Interviewer: A glutamate sits in a loop at this site, just ahead of a threonine and two prolines. The target is a nucleotidyltransferase from Sphingomonas, and the binder is a nanobody, numbered straight along its chain.

The target: MLTSDLRETLVMTVDAMRDAQDPWWVISSAAVALHGVTPIEVGDVDVLMSVVDARRLMDRLGVVPIEDGASPMFRSMLFGRWETPPLVVEIMAGV

The starting nanobody: QVQLVESGGGLVQAGGSLRLSCAASGFTFKNARFRWYRQAPGKEREWVAAISASKDLTYYADSVKGRFTISRDNAKNTVYLQMNSLKPEDTAVYYCNVVVQREGYYYPEYWGQGTQVTVSA

Predicted starting complex, target first:
């Protein structure tokens, strides 16, 4: 069962992706929770998407992209944090 | 030091309205993301509404959509929650929450102490 914060964050994430032209994925612990694995603590939502879609999305959301400052998992990529939803949405692009 | 002070709570009859205020200090107000949460006795804290740092994009939980409005006044360093058509199930302590963008990929969040809203039938 998803927490209310995670559910609301995922709804906002899906809506935000409405204009995506390329495939995108929810990854890490949020993806595990969506497959019914419980109990699991989910503190953010991680999204992998194309660079073109990510740049468009971040501009629309007012998120400032970070280049080459990405998480340890995705070096040399576009990265952004969308902190408006109940849980932070980490946007990662370019691998 | 970051400080959030909520006010405007009280007792109101169902169908009434209240406006909550969250006075903020200790950070650059216009660059911050604000959220309202609420917690009723015996329930988990739940997200109610959010407003973005830029573009003043607003978001609402389904339970309050169309009844509540979040807004900000950058000149007064204050965030508001206008609550209309209140229902007994809106009874809760309402908390202001801020996420501040810092250097080095650091986005700490801070909480106010809350203000009680009680909606009687």
């Amino acid at each position: 069962m998803l927490t209310s914060d995670l559910r609301e964050t995922l709804v906002m994430t899906v809506d935000a992706m409405r204009d995506a032209q390329d495939p995108w994925w929810v990854i890490s612990s949020a993806a595990v929770a969506l497959h019914g694995v419980t109990p699991i603590e989910v503190g953010d939502v991680d999204v992998l998407m194309s660079v073109v879609d990510a740049r468009r999305l971040m501009d629309r959301l007012g998120v400032v992209p970070i280049e080459d400052g990405a998480s340890p998992m995705f070096r040399s990529m576009l990265f952004g944090r969308w902190e408006t939803p109940p849980l932070v949405v980490e946007i990662m692009a370019g691998v | 030091q970051v400080q959030l002070v909520e006010s405007g709570g009280g007792l109101v009859q169902a169908g009434g309205s209240l406006r909550l205020s969250c006075a903020a200090s200790g950070f650059t107000f216009k660059n911050a993301r604000f959220r309202w949460y609420r917690q009723a006795p015996g329930k988990e804290r739940e997200w109610v509404a959010a407003i973005s740092a830029s573009k003043d994009l607003t978001y609402y939980a389904d339970s309050v959509k169309g009844r509540f409005t979040i807004s900000r006044d950058n000149a007064k360093n204050t965030v508001y929650l206008q609550m209309n058509s209140l229902k007994p199930e809106d009874t809760a302590v309402y908390y202001c929450n801020v996420v501040v963008q810092r250097e080095g990929y650091y986005y700490p969040e801070y909480w106010g102490q809350g203000t009680q809203v009680t909606v009687s039938a």

How do they meet?

Designer: All structures and binding outcomes here are computed, not measured. The glutamate is target Glu83, which forms a salt bridge with binder Arg33. Binder Arg35 and Tyr37 hydrogen-bond to that loop's backbone, while binder Trp47 covers target Glu8, Met12 and Pro86. Each trial is compared with the parent, the best design so far.

Interviewer: The first trial is p.Arg33Gln/p.Tyr105Asp/p.Tyr107Arg. Besides Arg33 in CDR1, it replaces two CDR3 tyrosines: Tyr105 lies on target Ile66 and Phe79, and Tyr107 on target Arg81 and Glu83. Would it bind better or worse?

Designer: Far worse, in the prediction, with no reliable placement on the target. Putting charges where aromatic rings packed may be costly, especially an arginine beside target Arg81.

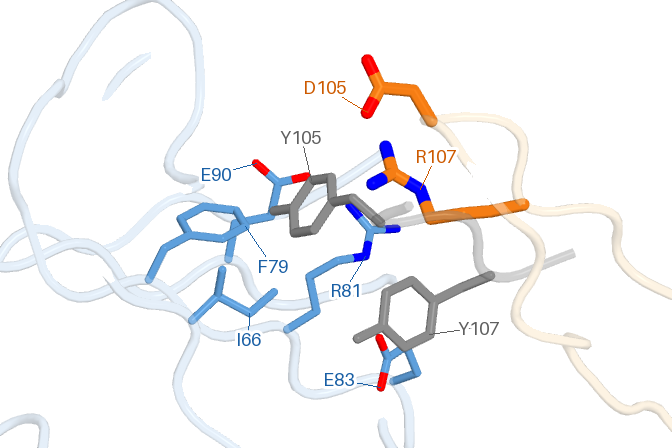
Substitutions p.Tyr107Arg/p.Tyr105Asp overlaid on the parent's pose near target Phe79, Arg81 and Glu83, with old side chains gray, new ones orange and target residues blue. Here and below, any dashes link polar atoms that lie close in one sampled model; the text follows the consensus of the predictions, so the two can differ.

Interviewer: What is the impact of p.Val99Pro/p.Tyr105Leu/p.Tyr107Asn? It changes the same tyrosines and CDR3's Val99, which rests against target Glu83.

Designer: Predicted binding strength falls sharply, and the pose becomes uncertain. Proline may distort the base of CDR3, and asparagine offers target Arg81 no ring to lie against.

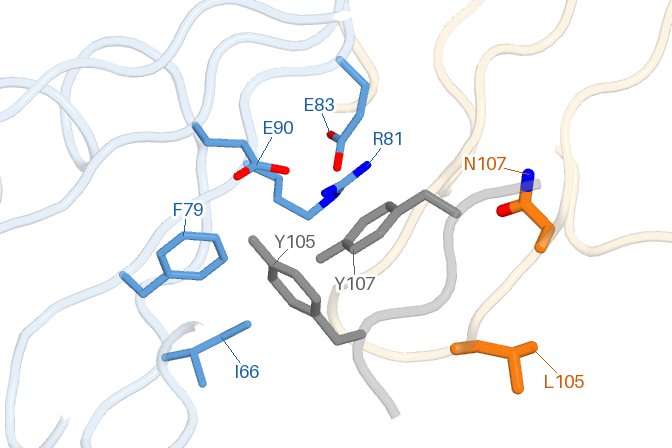
Substitutions p.Tyr105Leu/p.Tyr107Asn on the parent's pose, near target Ile66, Phe79 and Arg81.

Interviewer: In CDR2, Lys55 hydrogen-bonds to the backbone of target Asp59, and Leu57 sits against target Leu61. Is p.Lys55Ile/p.Leu57Val/p.Tyr105Phe an upgrade or a downgrade?

Designer: A large predicted downgrade, leaving no dependable contacts to read. Valine may be too short to reach target Leu61, though its effect can't be separated from the others.

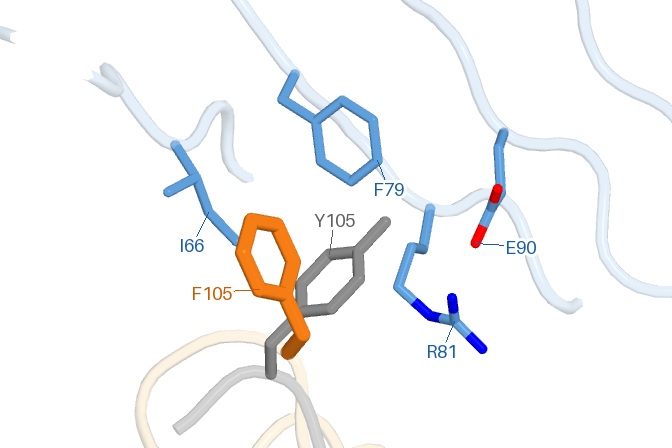
Substitution p.Tyr105Phe beside target Ile66, Phe79 and Arg81.

Interviewer: Does p.Arg33His/p.Ser52Arg improve affinity? It replaces the salt-bridging arginine and a CDR2 serine that grazes target Thr84.

Designer: No, predicted affinity is much poorer, and the complex is ill defined. A long arginine may not fit where serine approaches the loop.

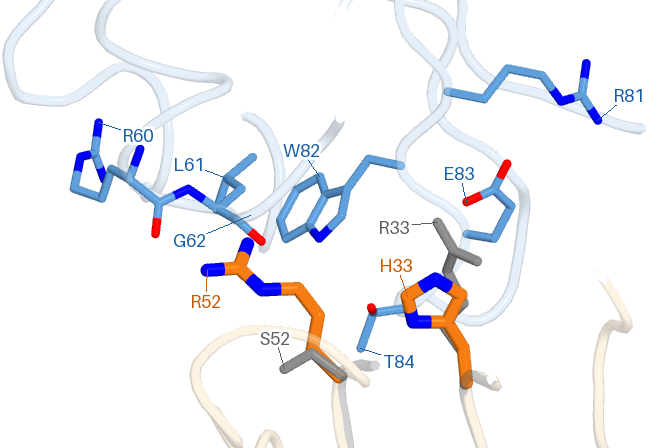
Substitutions p.Ser52Arg/p.Arg33His on the parent's pose, near target Trp82, Glu83 and Thr84.

Interviewer: Tyr59 in CDR2 spans target Met12, Trp82 and Thr84. Is binding lost with p.Arg33Asp/p.Tyr59Gly?

Designer: Yes, modelled binding declines steeply, with no settled pose. Glycine would leave that largely hydrophobic patch uncovered, and aspartate could repel target Glu83.

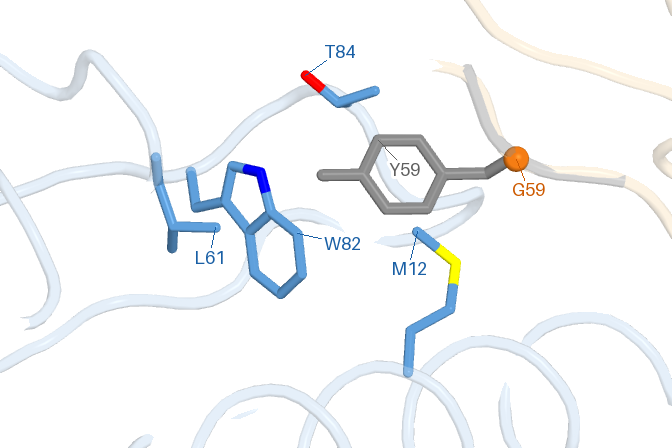
Substitution p.Tyr59Gly on the parent's pose, facing target Met12, Trp82 and Thr84.

Interviewer: Then p.Arg33Ala/p.Lys55Gly/p.Tyr105Ser changes the residues meeting target Glu83, Asp59 and the Ile66–Phe79 pair. Is binding tightened or loosened?

Designer: Seemingly neither, as computed, so the parent stays. Ala33 settles against target Thr84, Gly55 makes no lasting contact, and Ser105 brushes target Arg81. Binder Arg35 gains a hydrogen bond to target Pro86's backbone. Apparently the salt bridge and the Lys55 and Tyr105 contacts are dispensable in this combination, so their loss is a weak explanation for the earlier drops.

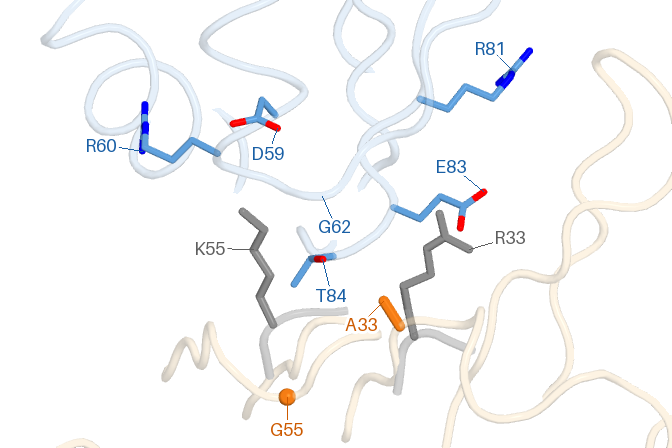
Substitutions p.Arg33Ala/p.Lys55Gly near target Asp59, Glu83 and Thr84.

Interviewer: Would p.Arg33Ala/p.Gln101Ser/p.Arg102Phe bind better or worse? Arg33 pairs with target Glu83, while the two CDR3 residues have no regular partner.

Designer: Better, by prediction, and it becomes the parent. Ala33 nestles against target Glu83 and Thr84, Ser101 hydrogen-bonds to Glu83, and Phe102 makes no consistent contact. Binder Arg35 bonds to target Pro86's backbone, Val99 reaches target Val88, and Tyr107 trades its packing on Glu83 for a hydrogen bond to target Glu90. Binder Tyr105 leaves target Ile66. A small residue at 33 may let the loop seat differently, but no substitution earns the credit alone.

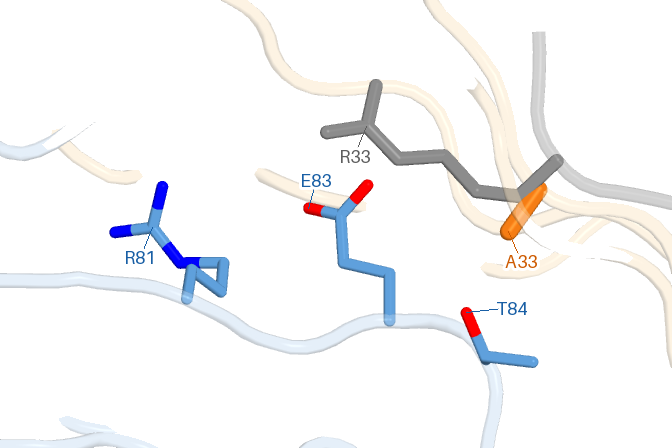
Substitution p.Arg33Ala beside target Arg81, Glu83 and Thr84.

Interviewer: What is the impact of p.Ile51Ser/p.Gly104Met? Ile51 in CDR2 only skims target Thr84, and Gly104 in CDR3 has no stable contact.

Designer: Predicted binding strength decreases greatly, and the nanobody finds no clear position. The contacts don't explain it. Isoleucine may support the fold, and glycine may let CDR3 turn.

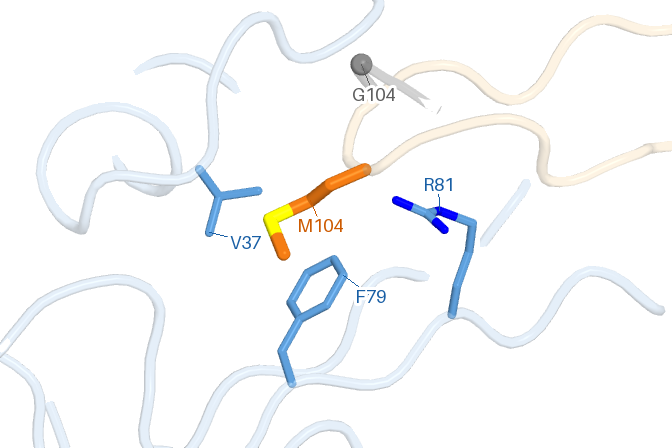
Substitution p.Gly104Met on the parent's pose, with target Val37, Phe79 and Arg81.

Interviewer: Arg35 in CDR1 now bonds to the backbone of target Pro85 and Pro86. Lys55 meets target Asp59 and Gly62, and Tyr105 grazes target Arg81. Is p.Arg35His/p.Lys55Asp/p.Tyr105Trp an upgrade or a downgrade?

Designer: A steep predicted downgrade, without a trustworthy pose. Histidine may be too short to reach those carbonyls, and aspartate brings negative charge near target Asp59.

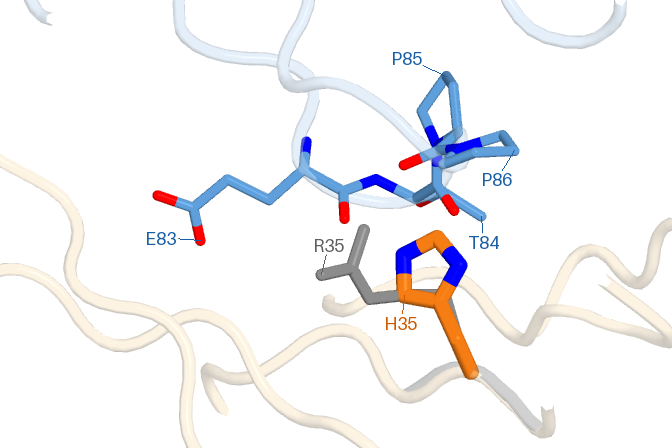
Substitution p.Arg35His on the parent's pose, beside target Glu83, Pro85 and Pro86.

Interviewer: Does p.Tyr59Ile/p.Ser101Gly/p.Gly104Lys give better affinity? It replaces the ring over target Met12 and Trp82, the serine bonded to target Glu83, and the free-standing glycine.

Designer: No, expected affinity is far poorer, and the placement is unresolved. Isoleucine is hydrophobic, but its branched shape probably can't cover the patch as a flat ring does.

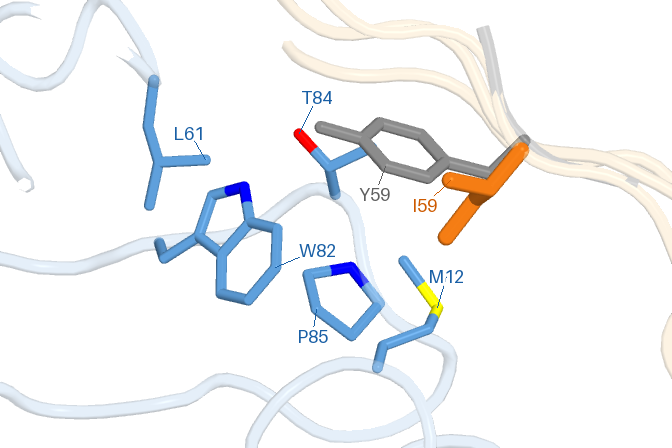
Substitution p.Tyr59Ile on the parent's pose, near target Met12, Trp82 and Thr84.

Interviewer: Is binding lost with p.Arg35Lys/p.Tyr107Phe? Arg35 holds the backbone of the target's prolines, while Tyr107 lies on target Arg81 and bonds to Glu90.

Designer: No, binding is predicted to gain, and this becomes the parent. Lys35 hydrogen-bonds to the backbone of target Glu83 and Pro85. Phe107 stays on target Arg81 without the Glu90 bond. Binder Val99 loses its packing on target Val88, and Ser101 its bond to target Glu83. A long, positive donor and an aromatic ring seem to be what matter, though fewer contacts don't explain a gain, and either substitution could be responsible.

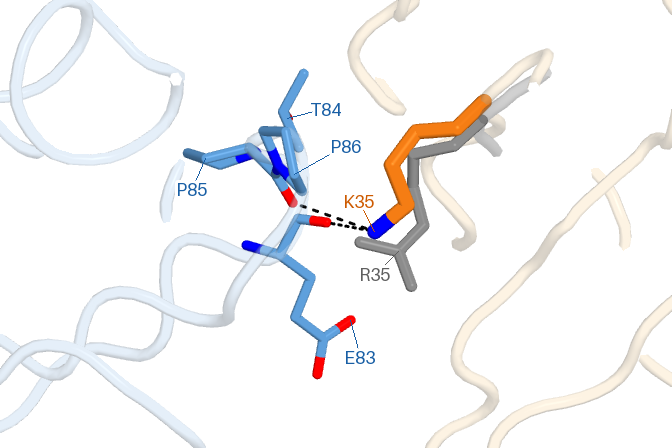
Substitution p.Arg35Lys beside target Glu83, Thr84, Pro85 and Pro86.

Interviewer: In CDR2, Ala50 rests on target Thr84 and Leu57 on target Leu61. Does p.Ala50Pro/p.Leu57Pro tighten or loosen binding?

Designer: It loosens it greatly, by the look of the prediction, and no firm pose emerges. Prolines lack the backbone hydrogen that strands pair through, so they may deform CDR2.

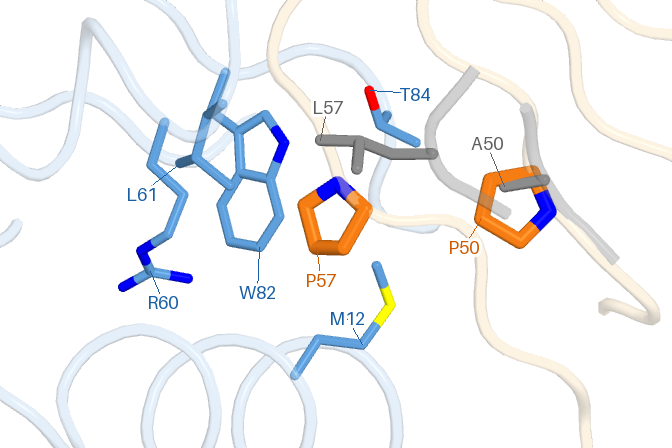
Substitutions p.Leu57Pro/p.Ala50Pro on the parent's pose, near target Leu61 and Thr84.

Interviewer: Would p.Ser52Asn/p.Ser54Pro/p.Tyr59Leu bind better or worse? The CDR2 serines lightly touch target Thr84 and Gly62, respectively, and Tyr59 still covers its patch.

Designer: Much worse, as modelled, with the arrangement left in doubt. Leucine may match the patch poorly, or proline may strain the CDR2 turn.

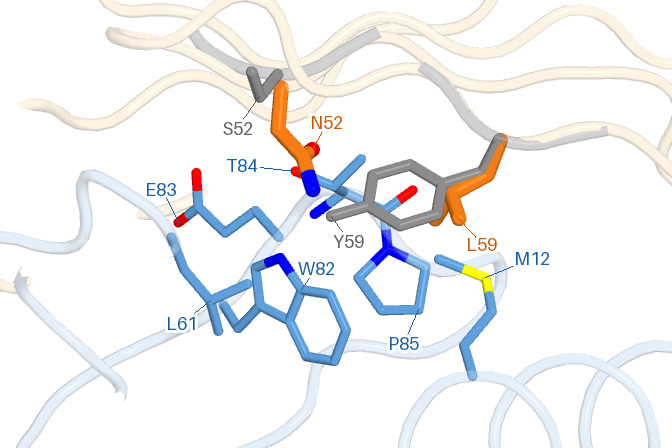
Substitutions p.Tyr59Leu/p.Ser52Asn on the parent's pose, near target Met12, Trp82 and Thr84.

Interviewer: What is the impact of p.Ala50Tyr/p.Lys55Gln/p.Val99His? Ala50 meets target Thr84, Lys55 leans on target Gly62, and Val99 skims target Arg81 and Glu83.

Designer: Computed binding strength drops heavily, and the contacts can't be assigned. Tyrosine probably crowds the space alanine occupies against target Thr84, and histidine adds bulk near the same loop.

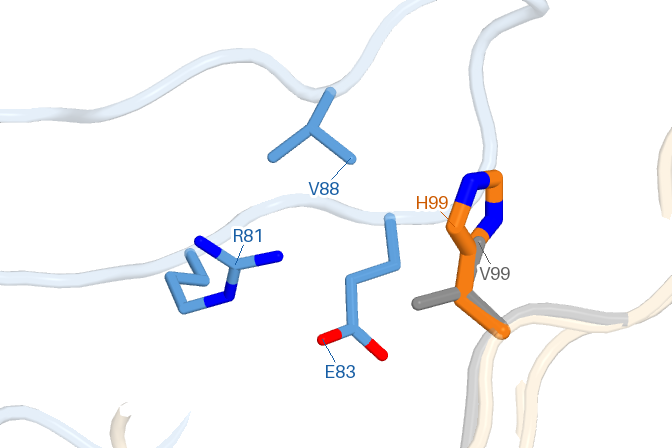
Substitution p.Val99His on the parent's pose, with target Arg81, Glu83 and Val88.

Interviewer: Is p.Ile51Val/p.Leu57Tyr/p.Tyr59Phe an upgrade or a downgrade? These residues face target Thr84, Leu61 and the Met12–Trp82 patch, respectively.

Designer: A major predicted downgrade, with no convincing fit. Tyrosine may be too large against target Leu61. Phenylalanine keeps the ring at 59, so either the hydroxyl matters or the other substitutions cause the drop.

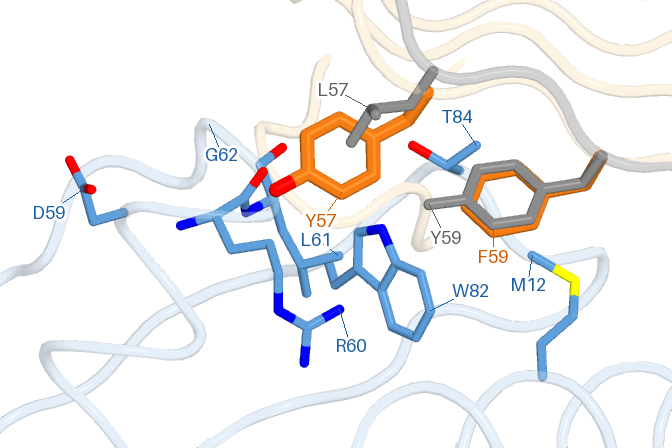
Substitutions p.Tyr59Phe/p.Leu57Tyr on the parent's pose, near target Met12, Leu61 and Trp82.

Interviewer: Does p.Ile51Thr/p.Ser52Phe/p.Leu57Val give better affinity? The first two residues brush target Thr84, and the leucine contacts target Leu61.

Designer: No, predicted affinity is far poorer, and the binder's position is unclear. Phenylalanine may crowd the loop, while valine again shortens the reach toward target Leu61.

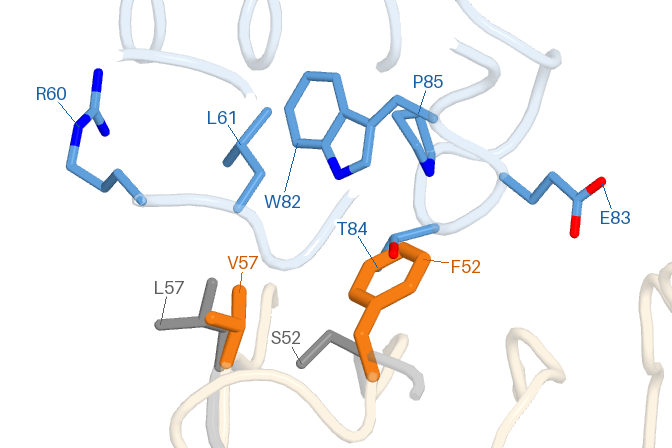
Substitutions p.Ser52Phe/p.Leu57Val on the parent's pose, near target Leu61, Trp82 and Thr84.

Interviewer: Is binding lost with p.Ser54Asn/p.Val99Phe? Ser54 has only a light touch on target Gly62, as does Val99 on target Arg81 and Glu83.

Designer: Yes, predicted binding declines, though less drastically. Asn54 lies against target Gly62 and hydrogen-bonds to its backbone, and Phe99 presses on target Glu83 and Val88. The added contacts don't account for a loss; perhaps the extra bulk disturbs the fit elsewhere.

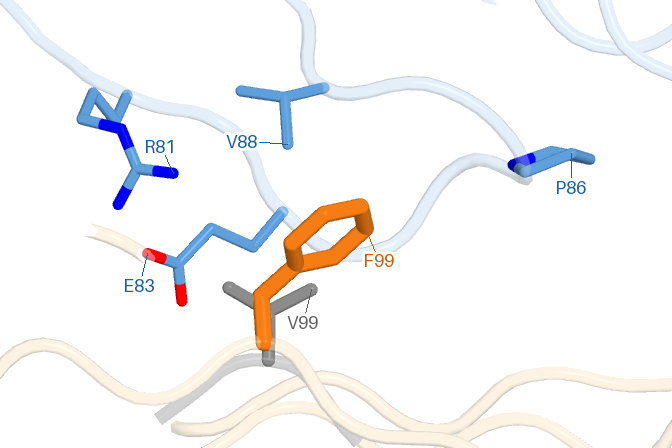
Substitution p.Val99Phe among target Arg81, Glu83, Pro86 and Val88.

Interviewer: With p.Ser54Lys/p.Tyr59Asn, replacing the serine by target Gly62 and the ring over target Met12, Trp82 and Thr84, is binding tightened or loosened?

Designer: Greatly loosened, going by the prediction, and no pose stands out. Small, polar asparagine probably suits that patch badly, although the lysine may contribute.

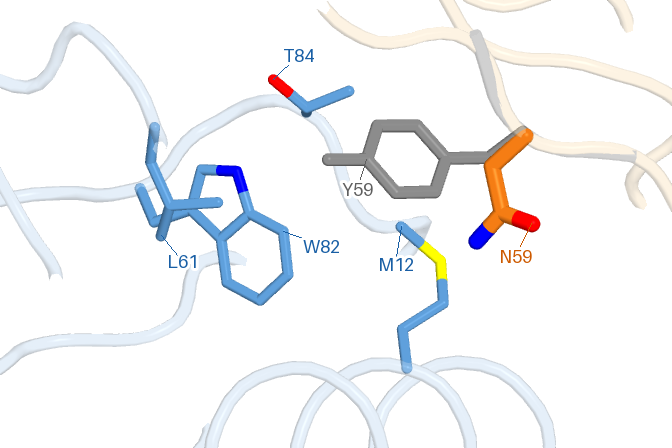
Substitution p.Tyr59Asn on the parent's pose, facing target Met12, Trp82 and Thr84.

Interviewer: Which design comes out best overall?

Designer: The one carrying p.Arg33Ala/p.Arg35Lys/p.Gln101Ser/p.Arg102Phe/p.Tyr107Phe. It is predicted to bind far better than the start, with moderate confidence in its interface.

Its sequence: QVQLVESGGGLVQAGGSLRLSCAASGFTFKNAAFKWYRQAPGKEREWVAAISASKDLTYYADSVKGRFTISRDNAKNTVYLQMNSLKPEDTAVYYCNVVVSFEGYYFPEYWGQGTQVTVSA

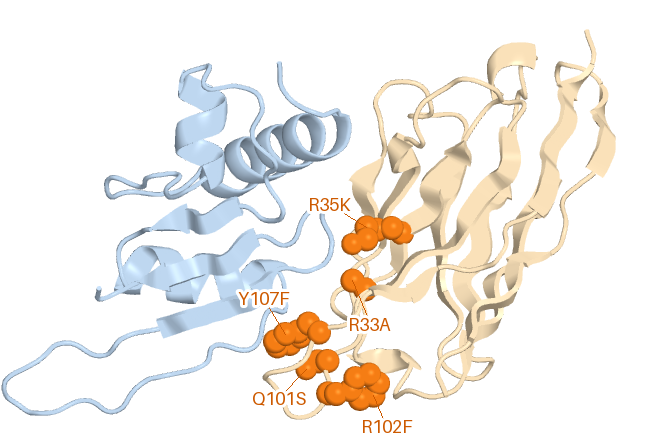
The whole final complex, with the target pale blue, the binder pale orange and side chains that differ from the start as orange spheres.

Interviewer: So what does this target want from a binder?

Designer: The predictions favor a close fit around the target loop from Glu83 to Pro86. Its backbone takes hydrogen bonds from binder Lys35 and Tyr37, and its Thr84 suits small side chains, Ala33 and Ala50. A salt bridge to Glu83 appears unnecessary. Around the loop, they favor hydrophobic cover: binder Trp47 over target Met12 and Pro86, Tyr59 over target Met12 and Trp82, Leu57 against target Leu61, and an aromatic ring at 107 on target Arg81.

They disfavor prolines in CDR2, extra bulk at binder positions 50, 52, 54 and 99, and replacing binder Ile51, Leu57, Tyr59 or Gly104. Each warning comes from combined substitutions, so the safest reading is to keep the CDR2 packing intact and avoid crowding the target loop.